Scientist: The target is a DUF4314 domain-containing protein from the Terrabacteria group: MLKPGTWVKLIHMSDPYAPVPAGTYGIVTFIDSMGTAHVAWENGSSLGLIPGEDEFEIVADLAEIQGKSTG

The starting antibody Fv, numbered sequentially along each chain, is: VH: QVQLVQSGAEVKKPGASVKVSCKASGYLFALYIMHWVRQAPGQGLEWMGYILPRLRNIKYNEKFKGKATMTSDTSASTAYMELSSLRSDDTAVYYCARQLVGPESFDYWGQGTTVTVSS VL: DIVMTQSPSTLSASVGDRVTITCKASQSVGDDLAWYQQKPGKAPKLLISDASNLQSGVPSRFSGSGSGTEFTLTISSLQPDDFATYFCQQYADDTLTFGQGTKLEIK

Predicted structure:
């Protein structure tokens, strides 16, 4: 179950509007009452993740992210 | 080994500004959410907001919008909070606190910075 | 904002006593509830997360229970080190709020 403060890597997003590209990293900031994970993505998106509908990985080793640049 | 070390106590006059620092060590500073919490003398804890340094994603408690400004310097592993237009009721101890991965609760806290506003 | 109300505000007890502190939420917070201990002049220390999960290094005499709107912190056999102020905190909402605190004093 996703929790705030968890880093994720997107695999596939089902959203019909301007979906976040596969491979993008983000951090979960809030889980709403519908179970949608609100994510601050490194590409600037704030699109949510719906567990069971969107595919993602939990990043276990934060060093994977540390070397990547953001703006 | 995680440690949050805050800047020293400040005494200010009404109308002044103050900038409190929180230097982190022992973990990947930019990748953890950092919160600010205040405690007025003899009172409980008030959440002020958070910053995620890597993305500069910031959330303020509505009560403190316009009062507090949160920033960070990832090269210095330091979070900052500036308080503007100080009033006597801004007198408090101000804490930085690191969010636990998972529960949105705070596993490491700075020692606190006392800000006193008096005429 | 979700209002967290603790009771009692002050509790007097003796070493060895079983004590219970209550935290009530103005609306359901599920199990998104933490407990903190704070001693004078010190930062709060996290005791319990997710209503009942004891943090590493916290003595097993501390326990948490409850869900929804009512939560309890229990100390099964009070020790001298346990005299402090205790706070609950909810994180079910995107504005985090704390209870007003319960001061546990030596009788």
């Amino acid at each position: 179950m996703l929790k705030p403060g968890t880093w994720v890597k997107l695999i596939h997003m089902s959203d019909p509007y301007a979906p976040v590209p596969a491979g993008t990293y983000g951090i979960v900031t809030f889980i709403d009452s519908m179970g949608t994970a609100h994510v601050a993505w490194e590409n600037g998106s704030s699109l949510g993740l719906i567990p069971g509908e969107d595919e993602f990985e939990i990043v276990a080793d934060l060093a994977e992210i540390q070397g990547k640049s953001t703006g | 080994q995680v440690q949050l070390v805050q800047s020293g106590a400040e005494v200010k006059k009404p109308g002044a500004s103050v900038k409190v620092s929180c230097k982190a060590s022992g973990y990947l500073f930019a990748l953890y959410i950092m919160h600010w919490v205040r405690q007025a003398p003899g009172q409980g804890l008030e959440w002020m907001g958070y910053i995620l340094p890597r993305l500069r994603n910031i959330k303020y408690n509505e009560k403190f919008k316009g009062k507090a400004t949160m920033t960070s310097d990832t090269s210095a592993s330091t979070a900052y909070m500036e308080l503007s237009s100080l009033r006597s009721d801004d007198t408090a101890v101000y804490y930085c606190a690191r969010q636990l991965v998972g529960p949105e609760s705070f596993d490491y806290w700075g020692q606190g910075t006392t800000v006193t506003v008096s005429s | 904002d979700i209002v967290m109300t603790q009771s009692p505000s002050t509790l007097s007890a003796s070493v060895g006593d079983r004590v219970t502190i209550t935290c009530k939420a103005s609306q359901s917070v599920g199990d998104d509830l933490a407990w903190y201990q704070q001693k004078p002049g010190k930062a709060p220390k996290l005791l319990i997360s997710d209503a009942s999960n004891l943090q590493s290094g916290v003595p097993s005499r501390f326990s948490g229970s409850g869900s929804g709107t009512e939560f309890t912190l229990t100390i099964s056999s009070l020790q001298p080190d346990d005299f402090a102020t205790y706070f609950c905190q909810q994180y079910a909402d995107d504005t985090l709020t704390f209870g007003q605190g319960t001061k546990l004093e030596i009788k």

Colleague: However plausible they seem, the structures and binding outcomes here are all computed, not measured.

Scientist: Is the mutant with heavy P103T and light D94P worse at binding than the starting design?

Colleague: No, it's predicted to be far better, and it becomes the incumbent. In CDR-L3, light Pro94 rests against target Phe30 as the aspartate does, and a nonpolar ring plausibly suits that aromatic neighbor better than a charge. In CDR-H3, heavy position 103 trades a glancing contact with target Lys3 for one with Pro4. The mutations arrive together, so neither gets sole credit.

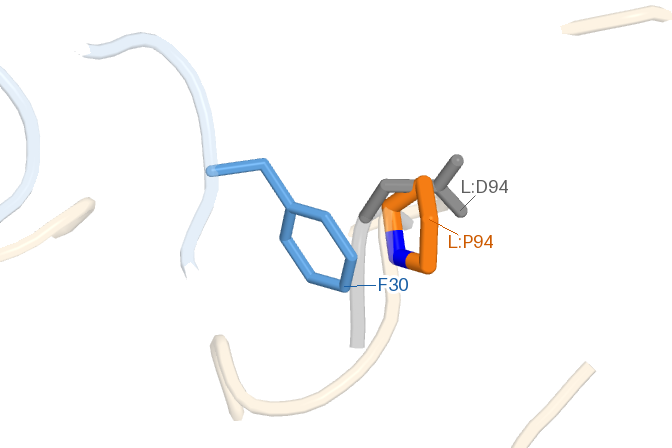
Light D94P beside target Phe30, with the old side chain gray, the new one orange and the target blue. Here and below, any dashes link polar atoms that lie close in one sampled model; the description keeps to bonds found in a majority of the models.

Scientist: Is the mutant with heavy T103S and light D50L predicted to be the better binder?

Colleague: No, predicted worse. Heavy Ser103 lacks threonine's methyl group but still grazes target Pro4. In CDR-L2, light Leu50 grazes target Lys3, as the aspartate does. Putting a greasy side chain near that lysine might be unfavorable, but such faint contacts don't explain the decline.

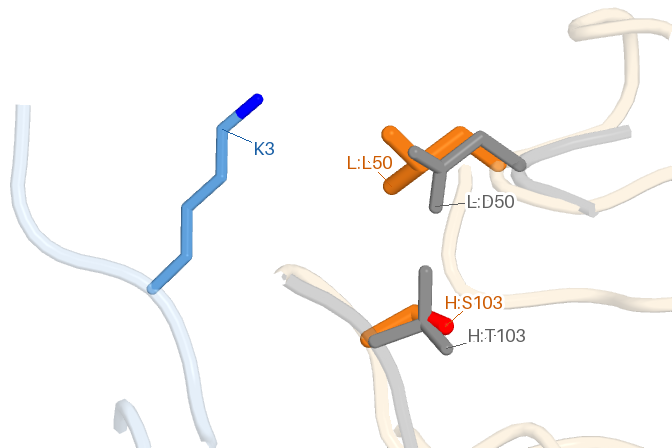
Heavy T103S and light D50L, with target Lys3.

Scientist: Frankly, is light D50P bad news for binding?

Colleague: No, the prediction is neutral, and the incumbent stays. Proline gives up the aspartate's marginal contact with target Lys3, which suggests that a negative charge there contributes little.

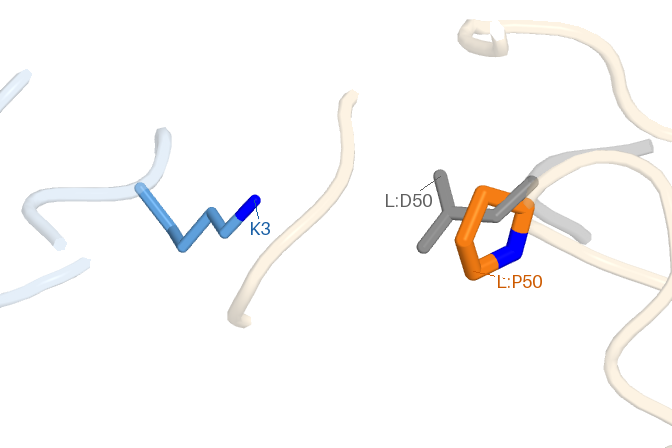
Light D50P, with target Lys3.

Scientist: I need a binder at least as good as the incumbent. Does heavy L52I clear that bar?

Colleague: Yes, it's predicted to surpass it, and becomes the incumbent. In CDR-H2, leucine lies against target Trp7 and Ile27, while isoleucine keeps only Ile27. Elsewhere, heavy Tyr50 gains contact with target Thr29, and heavy Arg54 loses its hydrogen bond to the backbone of target Lys68. Branching nearer the backbone may help the loop settle against this target strand while keeping the contact hydrophobic.

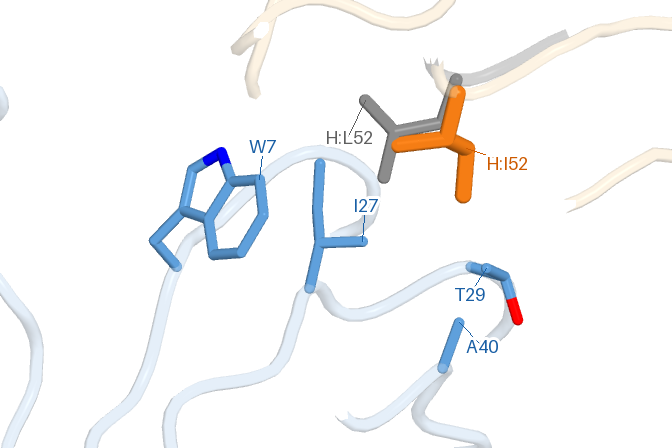
Heavy L52I, with target Trp7, Ile27, Thr29 and Ala40.

Scientist: Where does light P94I stand relative to the incumbent?

Colleague: Level in predicted binding, so the proline stays. Isoleucine only brushes target Phe30, where proline sits firmly against it. Both are nonpolar, and the closer fit seems not to be essential.

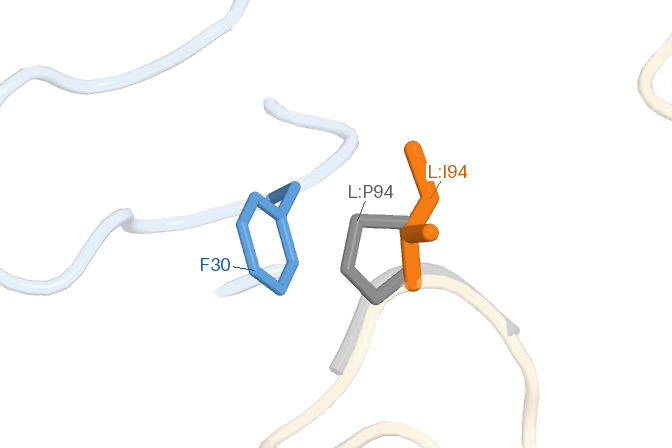
Light P94I, with target Phe30.

Scientist: Would you expect heavy I33L with light D93E to help engage the target?

Colleague: No, predicted engagement is about the same, and neither is kept. In CDR-H1, heavy Leu33 preserves isoleucine's hydrophobic contact with target Ile27. Light Glu93, like the aspartate, only skims target Phe30. Each mutation conserves both chemistry and contact, which fits the outcome.

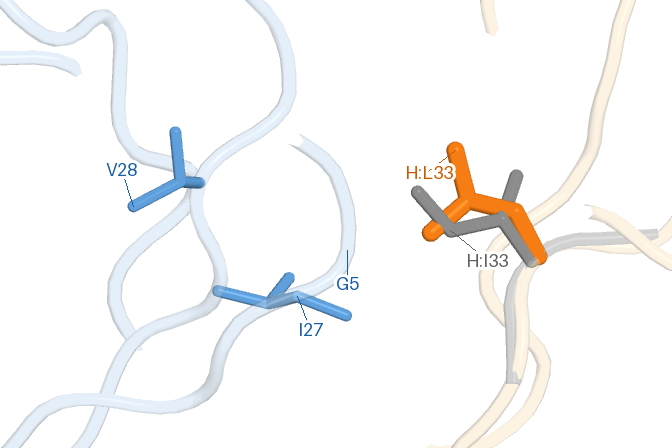
Heavy I33L, with target Gly5, Ile27 and Val28.

Scientist: Is the mutant with heavy Y32F and Y50F worse at binding than the incumbent?

Colleague: No, they're predicted to be comparable, and the incumbent holds. Heavy Phe32 meets target Leu62 and heavy Phe50 meets target Thr29, just as the tyrosines do. The rings appear to supply these contacts, with little need for the hydroxyls.

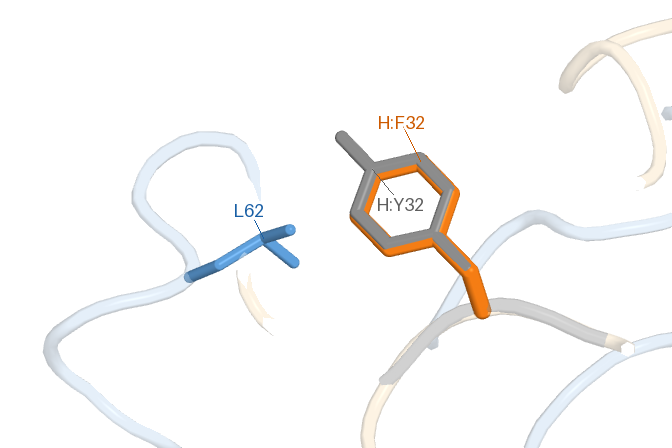
Heavy Y32F, with target Leu62.

Scientist: Is the mutant with heavy Y50S and G102I predicted to be the better binder?

Colleague: No, predicted far worse. The small heavy Ser50 loses tyrosine's contact with target Thr29. Heavy Gly102 makes a backbone-to-backbone hydrogen bond with target Pro4, whereas isoleucine loses it and merely grazes target Lys3. Glycine may allow a CDR-H3 shape that a branched residue resists. Either loss could matter, and heavy Arg54 regaining its bond to the backbone of target Lys68 doesn't compensate.

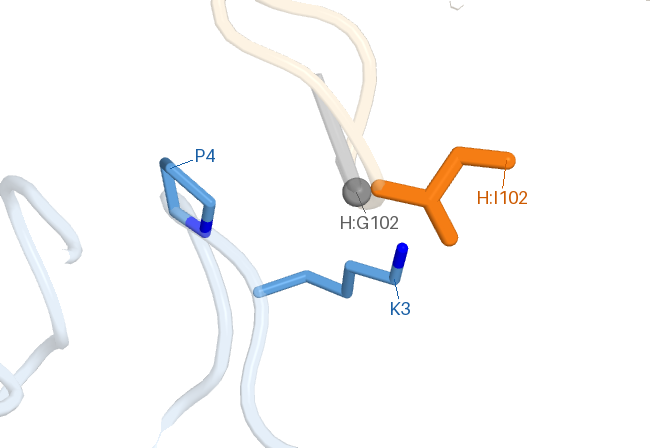
Heavy G102I, with target Lys3 and Pro4.

Scientist: Are heavy N57M, heavy V101L and light P94F together bad news for binding?

Colleague: Yes, predicted binding suffers. Heavy Met57 keeps asparagine's contact with target Ala40. Heavy Leu101 presses on target Gly5, where valine only skims Pro4, Gly5 and Thr6. Light Phe94 keeps target Phe30 and also reaches His38. These contacts don't explain the setback, but they show that larger side chains can touch more of the target without improving the prediction.

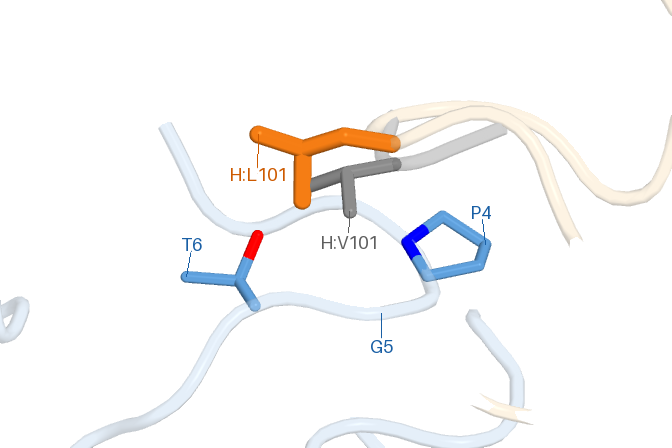
Heavy V101L, with target Pro4, Gly5 and Thr6.

Scientist: Does heavy L31F give me a binder at least as good as the incumbent?

Colleague: Yes, it's predicted to match it, though it doesn't replace it. Like leucine, this CDR-H1 phenylalanine nestles against target Trp7, Leu62 and Ile65 and makes a backbone hydrogen bond to Trp7. The ring adds target Gln66, but heavy Tyr32 loses target Leu62, so gain and loss may cancel.

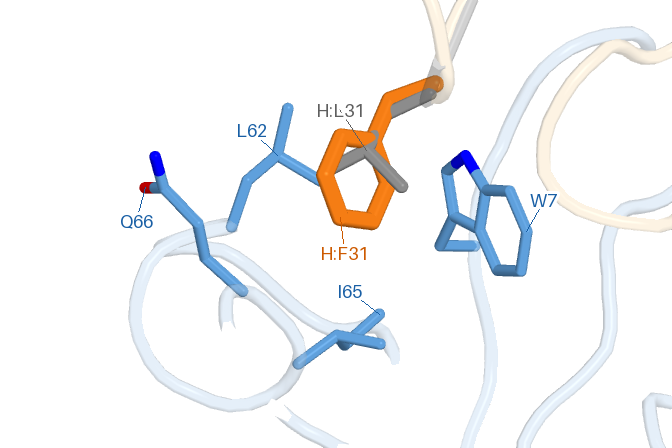
Heavy L31F, with target Trp7, Leu62, Ile65 and Gln66.

Scientist: Where does the mutant with heavy L31I and R54F stand against the incumbent?

Colleague: Behind it in predicted binding. Heavy Ile31 retains leucine's contacts. Heavy Phe54 still lies against target Trp7 and Ile65 and adds Ser69, but lacks arginine's salt bridge with target Glu42 and its hydrogen bond to the Ile65 backbone. Losing those polar links is a plausible cause, although the mutations aren't separated. Heavy Tyr32 and Tyr50 also come away from target Leu62 and Thr29, respectively.

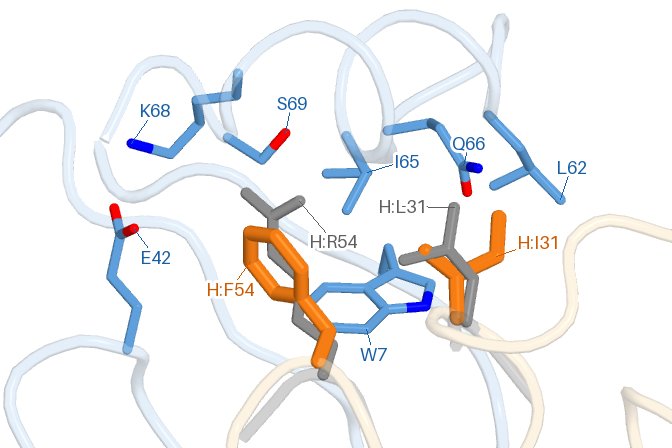
Heavy R54F and L31I, with target Trp7, Glu42, Leu62, Ile65 and Ser69.

Scientist: Would you expect heavy Q99T to help this binder engage the target?

Colleague: No, it's expected to hinder engagement. In the incumbent, this CDR-H3 glutamine lightly touches target Pro4 and Gly5, while the shorter threonine has no lasting contact. Such a small loss hardly explains the result, though glutamine's reach or its influence on loop shape may matter.

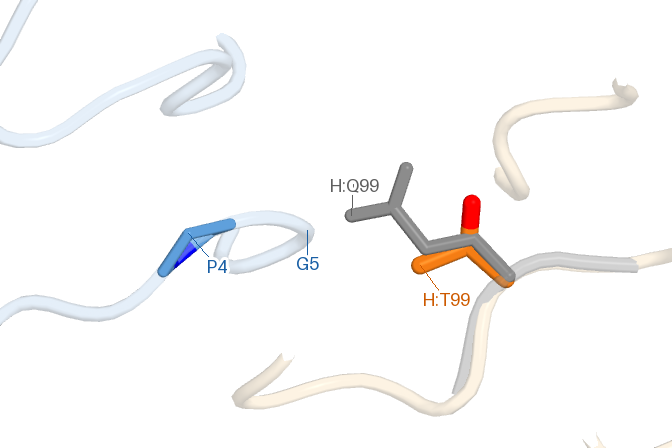
Heavy Q99T, with target Pro4 and Gly5.

Scientist: Is the mutant with heavy L31F, L55V and E104I worse at binding than the incumbent?

Colleague: No, it's predicted to be better, and all three carry forward. Heavy Phe31 again adds target Gln66. In CDR-H2, heavy Val55 keeps leucine's contacts with target Trp7 and Glu42 but gives up Ala40. In CDR-H3, heavy Ile104 takes glutamate's place against target Pro4, offering a nonpolar partner to a nonpolar ring. Meanwhile, heavy Tyr32 leaves target Leu62, and heavy Arg54 stops packing against target Ile65. Since L31F alone is neutral, the gain probably involves one or both of the others.

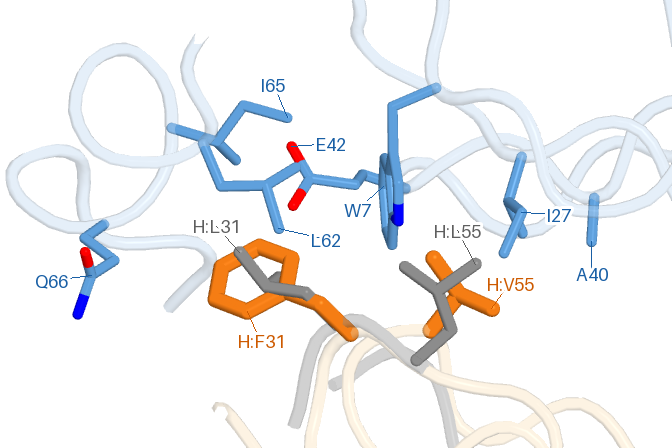
Heavy L31F and L55V, with target Trp7, Ala40, Glu42, Leu62, Ile65 and Gln66.

Scientist: Is the mutant with heavy Y50T and I52N predicted to be the better binder?

Colleague: No, predicted far worse. In the incumbent, heavy Tyr50 and Ile52 cover target Thr29 and Ile27. The mutant can't be placed reliably on the target, so its contacts are unknown. Exchanging a ring and a hydrophobic branch for small polar groups plausibly undermines packing on that strand.

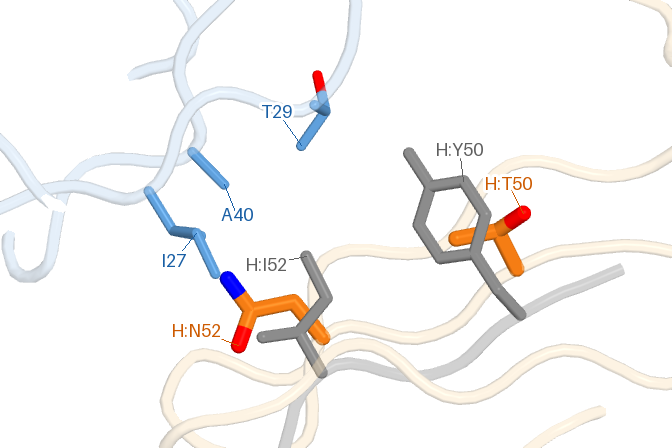
Heavy I52N and Y50T, with target Ile27, Thr29 and Ala40.

Scientist: Plainly, is heavy I52Y with light Y91I and D93Y bad news for binding?

Colleague: Yes, predicted binding suffers badly. The incumbent has heavy Ile52 on target Ile27, with light Tyr91 and Asp93 just brushing target Phe30. Again, no trustworthy arrangement emerges for the mutant. Tyrosine may be too bulky at heavy position 52, but the light mutations could also be responsible.

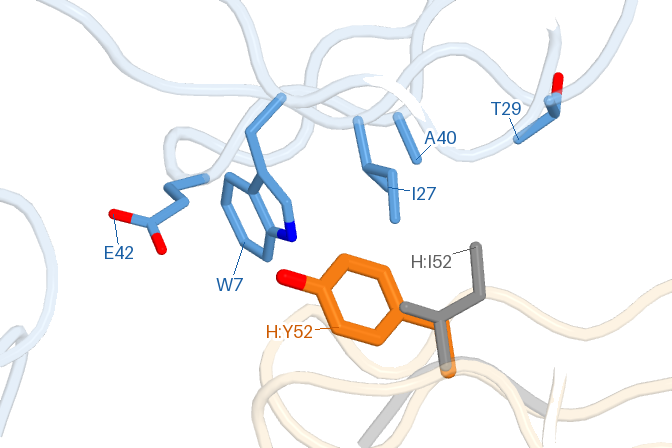
Heavy I52Y, with target Trp7, Ile27, Thr29, Ala40 and Glu42.

Scientist: With the incumbent as the bar, does the mutant with heavy F31L, heavy I104T and light A92S clear it?

Colleague: Yes, it's predicted to match it, and the incumbent stays. Heavy Leu31 gives up target Gln66, while heavy Tyr32 and Arg54 regain their packing against target Leu62 and Ile65. Heavy Thr104 touches target Pro4 more faintly than isoleucine, and light Ser92 grazes target Phe30 as alanine does. This hints that the retained heavy Val55 is useful, though no mutant isolates it.

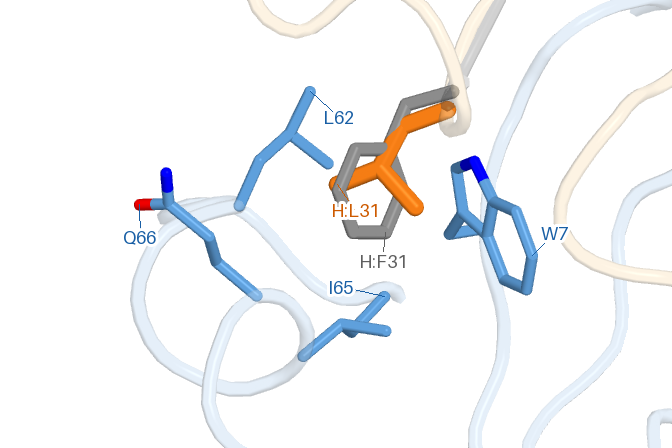
Heavy F31L, with target Trp7, Leu62, Ile65 and Gln66.

Scientist: Where does the mutant with heavy I33T and V55W stand relative to the incumbent?

Colleague: Far behind in predicted binding. Heavy Thr33 scarcely reaches target Ile27, which isoleucine covers. Heavy Trp55 keeps valine's partners and spreads onto target Tyr25, Gly26 and Trp41. Heavy Ile52 gains target Trp7 and heavy Ile104 gains target Phe30, but heavy Leu28 loses target Gln66, and the salt bridge from heavy Arg54 to target Glu42 breaks. The large indole may displace its neighbors, and the thinner contact with target Ile27 may also cost.

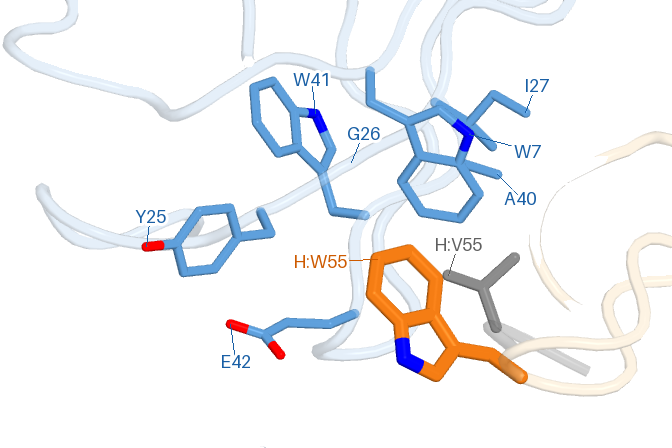
Heavy V55W, with target Trp7, Tyr25, Gly26, Trp41 and Glu42.

Scientist: Which design ranks best overall?

Colleague: The one carrying heavy L31F, L52I, L55V, P103T and E104I with light D94P, predicted to bind far better than the start: VH: QVQLVQSGAEVKKPGASVKVSCKASGYLFAFYIMHWVRQAPGQGLEWMGYIIPRVRNIKYNEKFKGKATMTSDTSASTAYMELSSLRSDDTAVYYCARQLVGTISFDYWGQGTTVTVSS VL: DIVMTQSPSTLSASVGDRVTITCKASQSVGDDLAWYQQKPGKAPKLLISDASNLQSGVPSRFSGSGSGTEFTLTISSLQPDDFATYFCQQYADPTLTFGQGTKLEIK

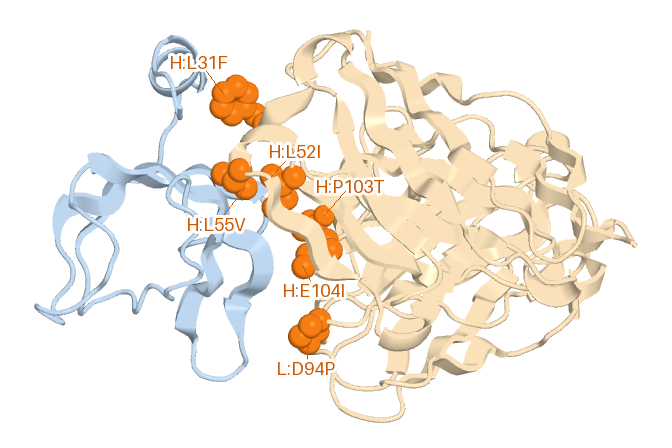
The final complex, with the target pale blue, the binder pale orange and side chains that differ from the start as orange spheres.

Scientist: What does this target want from a binder?

Colleague: The predictions favor a largely hydrophobic interface carried by the heavy chain. Heavy Leu28 and either leucine or phenylalanine at heavy 31 cover the target helix around Leu62, with position 31 also meeting target Trp7. Target Ile27 suits isoleucine or leucine at heavy 33 and isoleucine at heavy 52, while target Thr29 suits an aromatic ring at heavy 50. Valine fits at heavy 55, isoleucine or threonine at heavy 104, and proline or isoleucine at light 94 beside target Phe30.

They also favor keeping heavy Arg54 for its salt bridge with target Glu42, heavy Gly102 for its backbone bond to target Pro4, and heavy Gln99 nearby. Judging from combined mutations, avoid small polar residues at heavy 33, 50 and 52, large aromatics at heavy 52 and 55, and added bulk that comes at the expense of the salt bridge or that backbone bond.